Ranking nanobody variants against a PIN domain-containing protein

The target is a PIN domain-containing protein with this sequence: MTLLLDTHAFLWWLDDPQLLSKAARKAIGDGKNTVYVSAAVVWEIAIKRALGKLDAPHDLEAAMTANRFLLLPITVPHVLAVETLPDHHRDPFDRLLIAQARHEGFKFVSRDSHVARYGVPHIVA

The starting nanobody, numbered sequentially along its chain, is: QLQLVESGGGLVQAGGSLRLSCTASGSYRGIGWFRQGPGKEREFVAVIYLFSGRTYYVDSVKGRFTISRDNAKNTLYLQMNSLKSEDTAVYYCAASSKLEIDDYEYWGKGTRVTVSS

Modelled complex:
């Protein structure tokens, strides 16, 4: 499987994987799976961490490397795909992540109850 | 439930120093200090996050106040130096169980700090 983590799923894995569902822990920890973290997640962390609104490690690139997580860049097709999403979310970071997952055909890892409404394959974090 | 107990408040002259303590009865992800001056809204002072160890301060106390933690005692400190009359307030210990902190769920009863001229 190829997974795309949302911000909280990524941070829960780094902090304490027991905070994730059993399904999410198993999928992220499975060496046969490919795990992506979007540049949008890194951007959300940078903004909120600078404001003191989100607790996150300093060196996000080292954390990704240590966990075999790959960076998913933001592309123009990803951004334009946001226009086609139903209006179920107001958070622009979440909308972009959902658009990326749908466009790439990745399985989205999130605890947000609204994800099912977008028809993207997902694992509840 | 997490319980927070502050201590160390008192009367101090301007330019003086004071150290506040907050003992916590449980686990949290971020813990810090707020204050409420006479006739003012409660304002953020400082926080320390457990996962990252990062600290944040309101601009008015930067360089004068230092937040720290003793993990073994589950105790939070606020070292307040170069105190000014505008630092007069009730100081509250507050904690959050969430990675994203837009509100603090747990609050102490407060400890009064009075800075005299």
């Amino acid at each position: 499987m190829t997974l795309l983590l949302d911000t909280h799923a990524f941070l829960w894995w780094l902090d304490d994987p027991q905070l994730l569902s059993k399904a999410a822990r198993k999928a992220i920890g499975d060496g046969k799976n490919t795990v992506y973290v979007s540049a949008a997640v890194v951007w959300e962390i940078a903004i909120k961490r600078a404001l003191g609104k989100l607790d996150a490690p300093h060196d996000l690139e080292a954390a990704m490397t240590a966990n075999r997580f790959l960076l998913l860049p933001i592309t123009v097709p990803h951004v334009l795909a946001v226009e086609t999403l139903p209006d179920h979310h107001r958070d622009p970071f979440d909308r972009l992540l959902i658009a990326q997952a749908r466009h790439e055909g990745f399985k989205f890892v999130s605890r947000d109850s609204h994800v099912a409404r977008y028809g993207v394959p997902h694992i509840v974090a | 439930q997490l319980q927070l107990v502050e201590s160390g408040g008192g009367l101090v002259q301007a330019g003086g120093s004071l150290r506040l303590s907050c003992t916590a009865s449980g686990s949290y992800r971020g813990i810090g200090w707020f204050r409420q001056g006479p006739g003012k809204e409660r304002e953020f002072v400082a926080v320390i996050y457990l996962f990252s160890g990062r600290t944040y301060y309101v601009d008015s106390v930067k360089g004068r106040f230092t937040i720290s933690r003793d993990n073994a005692k589950n105790t939070l400190y606020l070292q307040m130096n170069s105190l000014k009359s505008e630092d007069t307030a009730v100081y509250y210990c507050a904690a959050s169980s969430k990675l994203e902190i837009d509100d603090y769920e747990y609050w102490g009863k407060g400890t009064r700090v009075t800075v005299s001229s």

All structures and binding outcomes here are computed predictions, not measurements.

Looking at Ser52Lys in the binder, the predicted binding verdict is unfavorable. Neither this candidate nor the starting design is placed reliably on the target, so there are no contacts to explain the drop. The start remains the baseline.

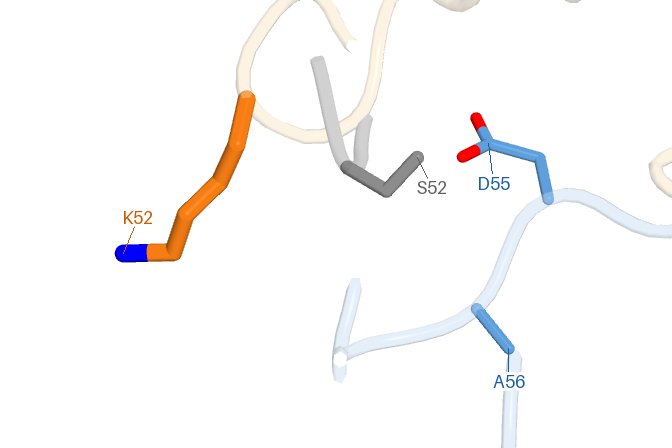
Ser52Lys, with the old side chain in gray, the new one in orange, and target Asp55 and Ala56 in blue. Each close-up shows one of several predicted models, with close polar atoms joined by dashes; the text goes by what most predictions agree on, which may be fewer bonds.

Variant Tyr49Lys is predicted to behave as a compromised binder. It trades an aromatic ring for a flexible, positively charged chain, but the binding geometry stays too uncertain to say why that costs anything.

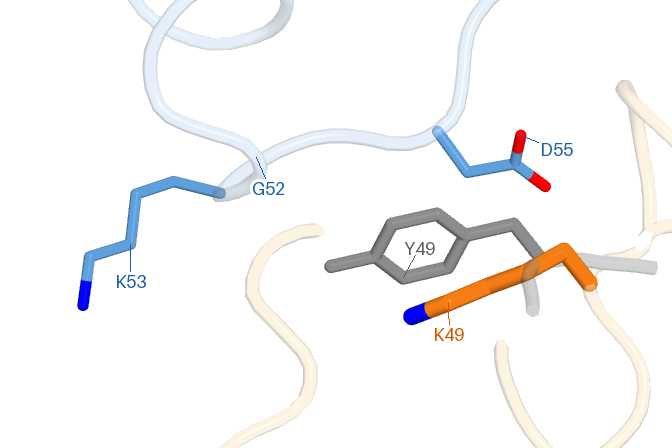
Tyr49Lys with target Gly52, Lys53 and Asp55.

The Glu100Phe change hurts predicted binding. An acid gives way to a hydrophobic ring, again without a trustworthy pose on either side of the comparison.

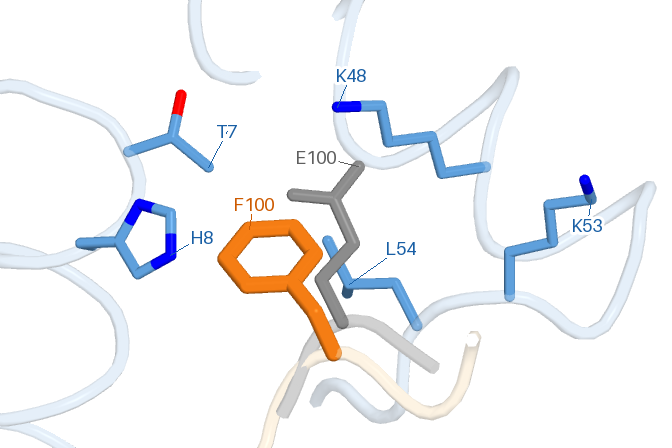
Glu100Phe with target His8, Lys48, Lys53 and Leu54.

For Tyr49Glu+Arg54Phe, the computed verdict is unfavorable. The pair makes the binder more negative and leaves its placement unresolved. Neither mutation can be blamed individually, and the baseline is still the starting design.

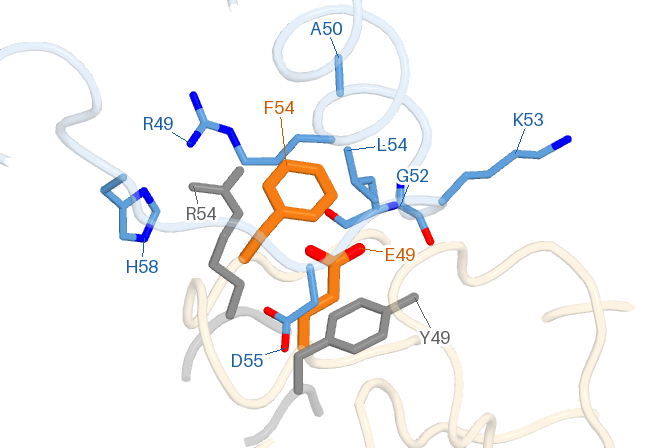
Tyr49Glu+Arg54Phe with target Arg49, Gly52, Lys53 and Asp55.

Variant Tyr49Phe is modelled as a greatly improved binder and becomes the baseline. Removing just the hydroxyl yields a well-defined complex, with binder Phe49 lying against Gly52 and Asp55 in a target loop. Glycine leaves the backbone exposed for a ring to rest on. Plausibly the tyrosine hydroxyl would crowd this spot or be buried without a partner, though there is no dependable earlier pose to check.

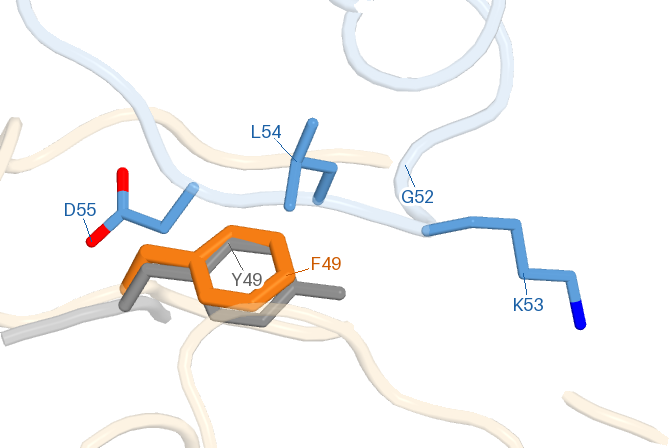
Tyr49Phe with target Gly52, Lys53, Leu54 and Asp55.

The Leu99Val change is expected to hurt binding. Both residues make a backbone-to-backbone hydrogen bond with target Asp55 and touch target Leu11, but the shorter valine no longer reaches target Asp15. Binder Phe51 also loses target Leu14 and Asp15, while binder Phe49 picks up target Leu54. The likely cost is looser packing against the helix carrying Leu14 and Asp15, and leucine stays.

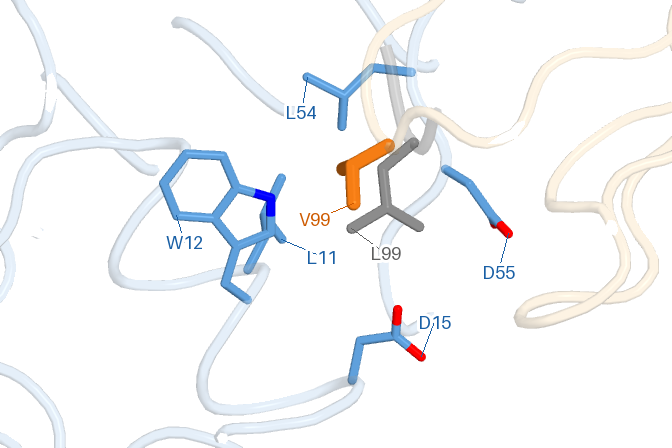
Leu99Val with target Leu11, Asp15 and Asp55.

Looking at Phe49Arg, the predicted verdict is strongly unfavorable. The ring that rests on target Gly52 and Asp55 is gone, and the binder no longer has a reliable placement. Arginine might in principle pair with that aspartate, but the result suggests that a flat, nonpolar surface matters more here.

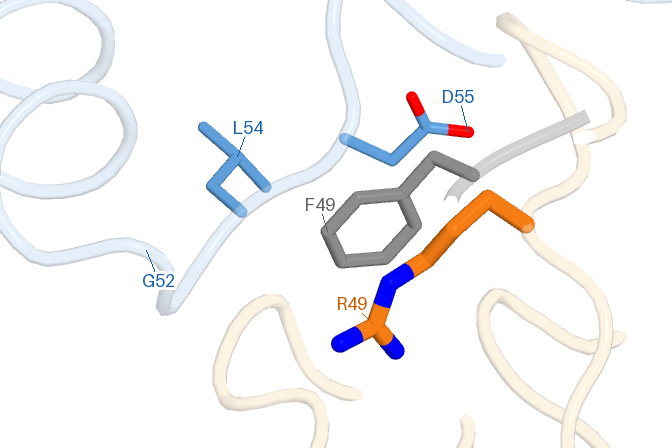
Phe49Arg with target Gly52, Leu54 and Asp55.

Variant Arg54Lys comes out as a weaker binder in the prediction. Binder Arg54 packs against target Arg49 despite their shared positive charge. Lysine keeps the charges close but loses the packing. Flat guanidinium groups can stack on one another, which may be why arginine is better tolerated here than a simple amine.

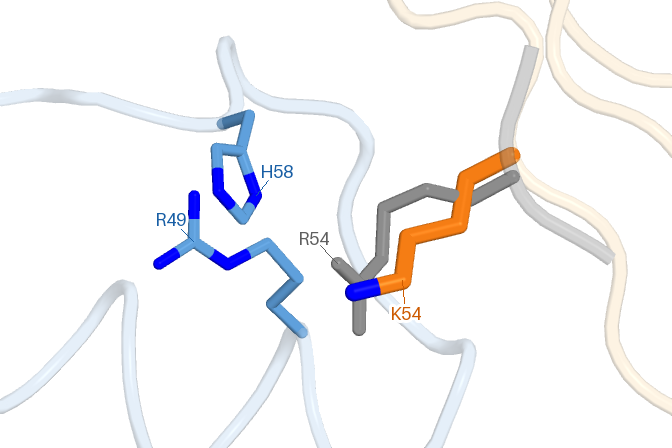
Arg54Lys with target Arg49 and His58.

The Phe49Tyr+Phe51Tyr change badly hurts predicted binding. In the baseline, binder Phe51 lies against target Leu14, Asp15, Asp55 and Pro57, and its backbone hydrogen bonds to Asp55. With a hydroxyl on each ring, the pose becomes uncertain. Restoring Tyr49 could account for that alone, so this says little about Tyr51.

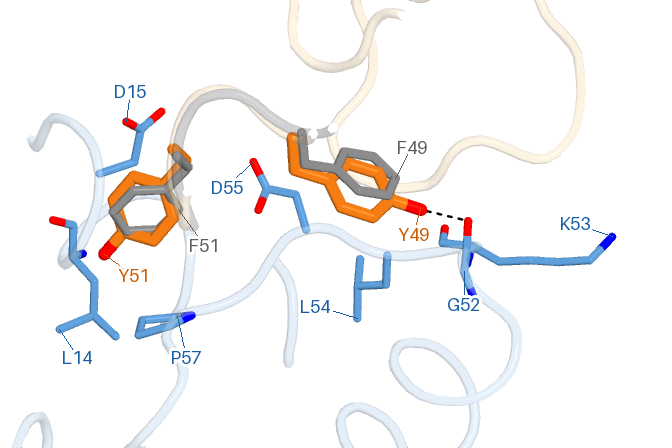
Phe49Tyr+Phe51Tyr with target Leu14, Asp15, Gly52, Asp55 and Pro57.

For Tyr56Glu, the modelled binding verdict is unfavorable. Binder Tyr56 hydrogen bonds to the backbone of target Arg49 and leans on that residue and target Gly52. Glutamate only grazes the arginine, forming no salt bridge. Elsewhere, binder Glu100 loses its hydrogen bond to target His8. These losses apparently outweigh its separation from the like-charged target Glu44 and a new contact between binder Phe51 and target Ala56.

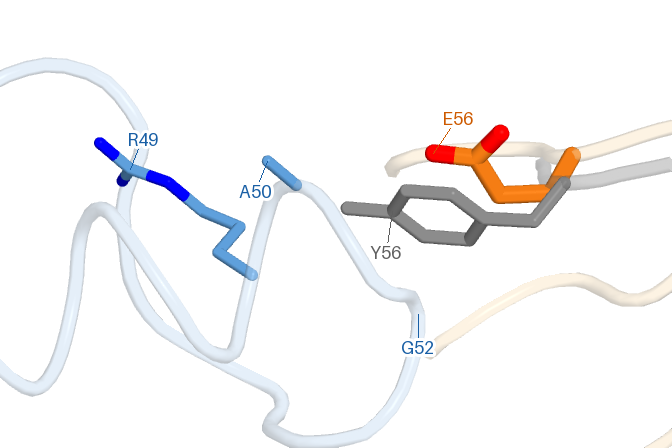
Tyr56Glu with target Arg49, Ala50 and Gly52.

Variant Phe51Tyr+Tyr56Leu is predicted to be a severely compromised binder. No credible pose remains. Leucine cannot supply a side-chain hydrogen bond to the backbone of target Arg49, and Tyr51 brings a hydroxyl to a partly hydrophobic patch around target Leu14 and Pro57. Either or both could be responsible.

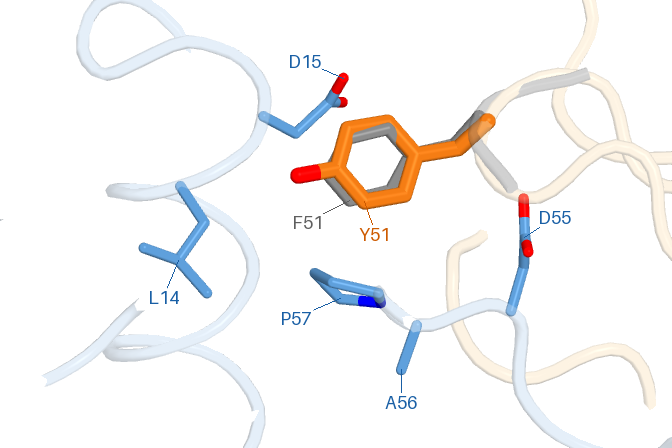
The Phe51Tyr mutation with target Leu14, Asp15, Asp55, Ala56 and Pro57.

The Phe49Trp change sharply hurts computed binding. Where phenylalanine rests on target Gly52 and Asp55, tryptophan hydrogen bonds to the Gly52 backbone and packs along target Lys53, Leu54 and Asp55. Those contacts look reasonable and do not explain the result. The larger ring may simply fit this loop less comfortably. The baseline still carries only Tyr49Phe.

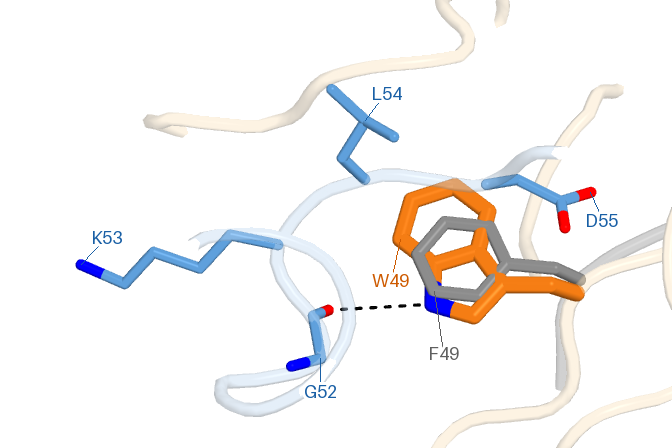
Phe49Trp with target Gly52, Lys53, Leu54 and Asp55.

Looking at Phe51Trp, the predicted verdict is favorable, and the mutation joins the baseline. Tryptophan keeps the packing with target Leu14, Asp15, Asp55 and Pro57, along with the backbone hydrogen bond to Asp55, and extends to target Leu11 and Ala56. Binder Phe49 also gains target Leu54. The indole seems to span the surface between helix and loop more fully, so the same substitution fares very differently at binder positions 49 and 51.

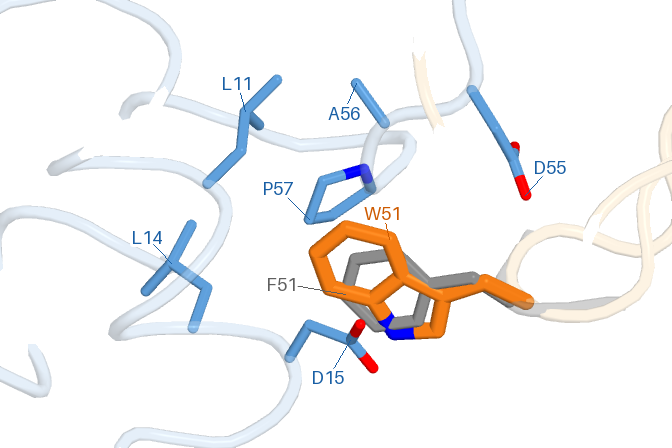
Phe51Trp with target Leu11, Leu14, Asp15, Asp55, Ala56 and Pro57.

Variant Leu99Tyr is modelled as a poorer binder. Tyrosine retains leucine's contact with target Leu11 and the backbone pairing with target Asp55, adds packing on target Trp12 and Asp15, and hydrogen bonds to Asp15. Next door, however, binder Glu100 loses both its hydrogen bond and its packing with target His8. The bulkier residue probably makes its gains at its neighbor's expense.

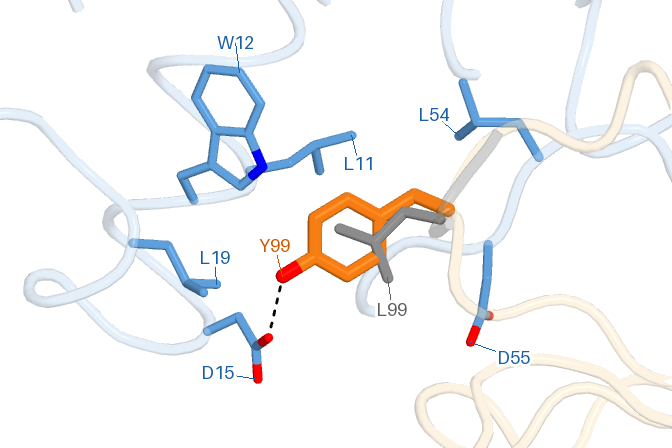
Leu99Tyr with target Leu11, Trp12, Asp15 and Asp55.

The Leu50Tyr+Ser52Lys change is expected to hurt binding severely. Binder Leu50 only brushes target Asp55, whereas binder Ser52 hydrogen bonds to it through both backbone and side chain. The candidate cannot be placed with confidence. Losing the small hydroxyl is a plausible cause, consistent with the earlier Ser52Lys result, but the added bulk at position 50 may contribute.

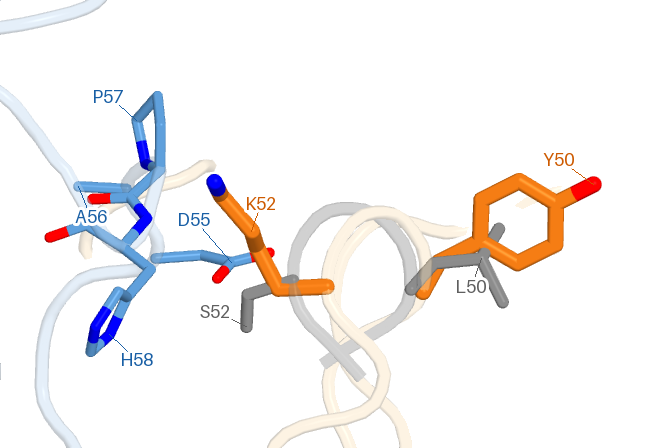
Leu50Tyr+Ser52Lys laid onto the baseline's pose, with target Asp55, Ala56, Pro57 and His58.

For Val47Asn+Tyr56Thr, the computed verdict is favorable, and both mutations are carried forward. Binder Val47 hardly reaches target Gly52, while asparagine hydrogen bonds to its backbone. Binder Thr56 still touches Gly52 but gives up tyrosine's contacts with target Arg49, whose backbone now bonds to binder Arg54 instead. Binder Phe49 also gains target Lys53. The smaller residue at 56 may let its neighbors settle closer, though neither mutation is tested alone.

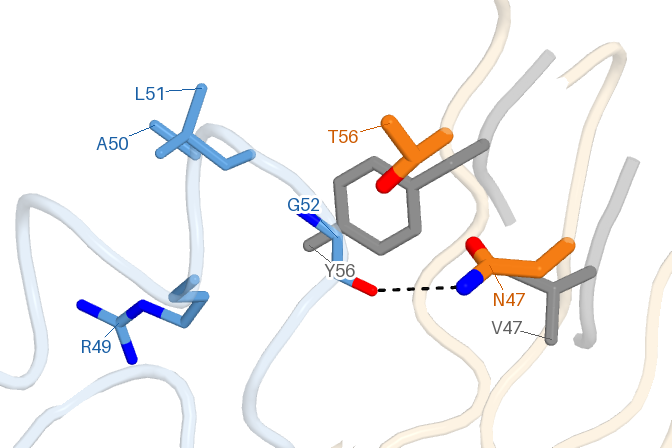
Val47Asn+Tyr56Thr with target Arg49, Ala50, Leu51 and Gly52.

Variant Trp51Phe is predicted to behave as a much weaker binder. The smaller ring loses target Leu11 and Ala56, and binder Arg54 loses its hydrogen bond to the backbone of target Arg49. Binder Leu99, which has come away from Leu11 in this baseline, touches it again without making up the difference. The reversal supports the value of tryptophan's reach, and Trp51 stays.

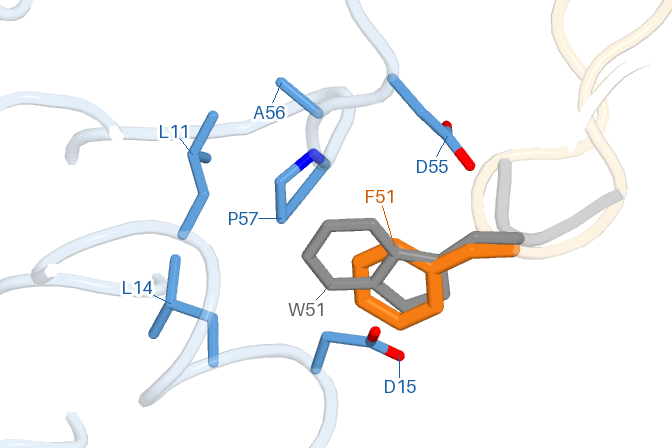
Trp51Phe with target Leu11, Leu14, Asp15, Asp55, Ala56 and Pro57.

The Leu99Gly change greatly hurts modelled binding. The backbone pairing with target Asp55 disappears, leaving glycine just skimming target Lys53 to Asp55. Binder Asn47 and Arg54 lose their hydrogen bonds to the target backbone, and binder Trp51 loses target Leu11. New contacts from binder Arg29 to target Trp12, Leu19 and Asp55 do not compensate. Glycine's flexibility probably unsettles the binder loop, so a side chain can matter even where the backbone makes the contact.

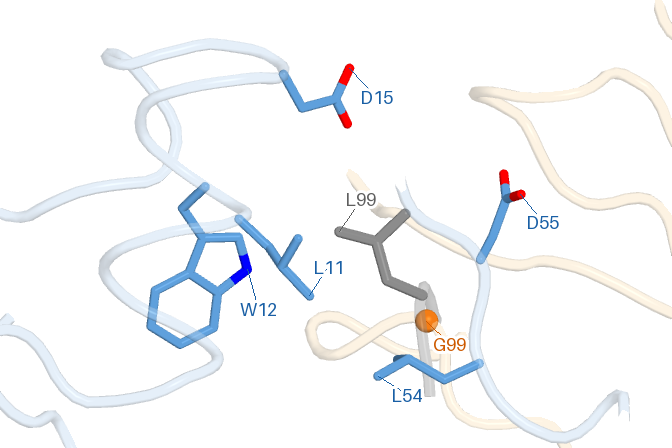
Leu99Gly with target Leu11, Trp12, Asp15, Leu54 and Asp55.

The best design of the series is Val47Asn+Tyr49Phe+Phe51Trp+Tyr56Thr, with a confidently modelled interface and far better predicted binding than the start. Its sequence is: QLQLVESGGGLVQAGGSLRLSCTASGSYRGIGWFRQGPGKEREFVANIFLWSGRTTYVDSVKGRFTISRDNAKNTLYLQMNSLKSEDTAVYYCAASSKLEIDDYEYWGKGTRVTVSS

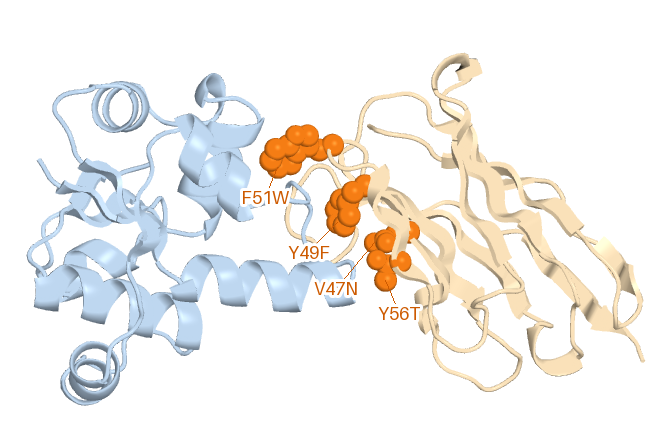
The whole final complex, with the target in pale blue, the binder in pale orange, and side chains that differ from the start as orange spheres.

The predictions favor a binder that follows the target loop from Gly52 to Pro57 with aromatic rings of carefully matched size. At binder position 49 that means phenylalanine, ahead of tyrosine, tryptophan or a charged residue. At position 51 it means tryptophan, which reaches from that loop to target Leu11, Leu14 and Asp15.

Around those rings, the favored arrangement is largely polar. Binder Ser52 hydrogen bonds to target Asp55, and binder Asn47 and Thr56, supported only as a pair, meet target Gly52. Arginine is preferred to lysine at binder position 54, against target Arg49. The backbones of binder Leu99 and Ile101 pair with those of target Asp55 and Lys53, with leucine preferred at 99 over valine, tyrosine or glycine. Binder Glu100 hydrogen bonds to target His8 and forms a salt bridge with target Lys48, despite sitting near target Glu44. Binder Arg29 forms a salt bridge with target Asp15, although no candidate tests it.

The predictions argue against adding a charge merely because an opposite one is nearby, against loosening the paired backbone with glycine, and against enlarging binder residues 49 or 99 for the sake of extra contact.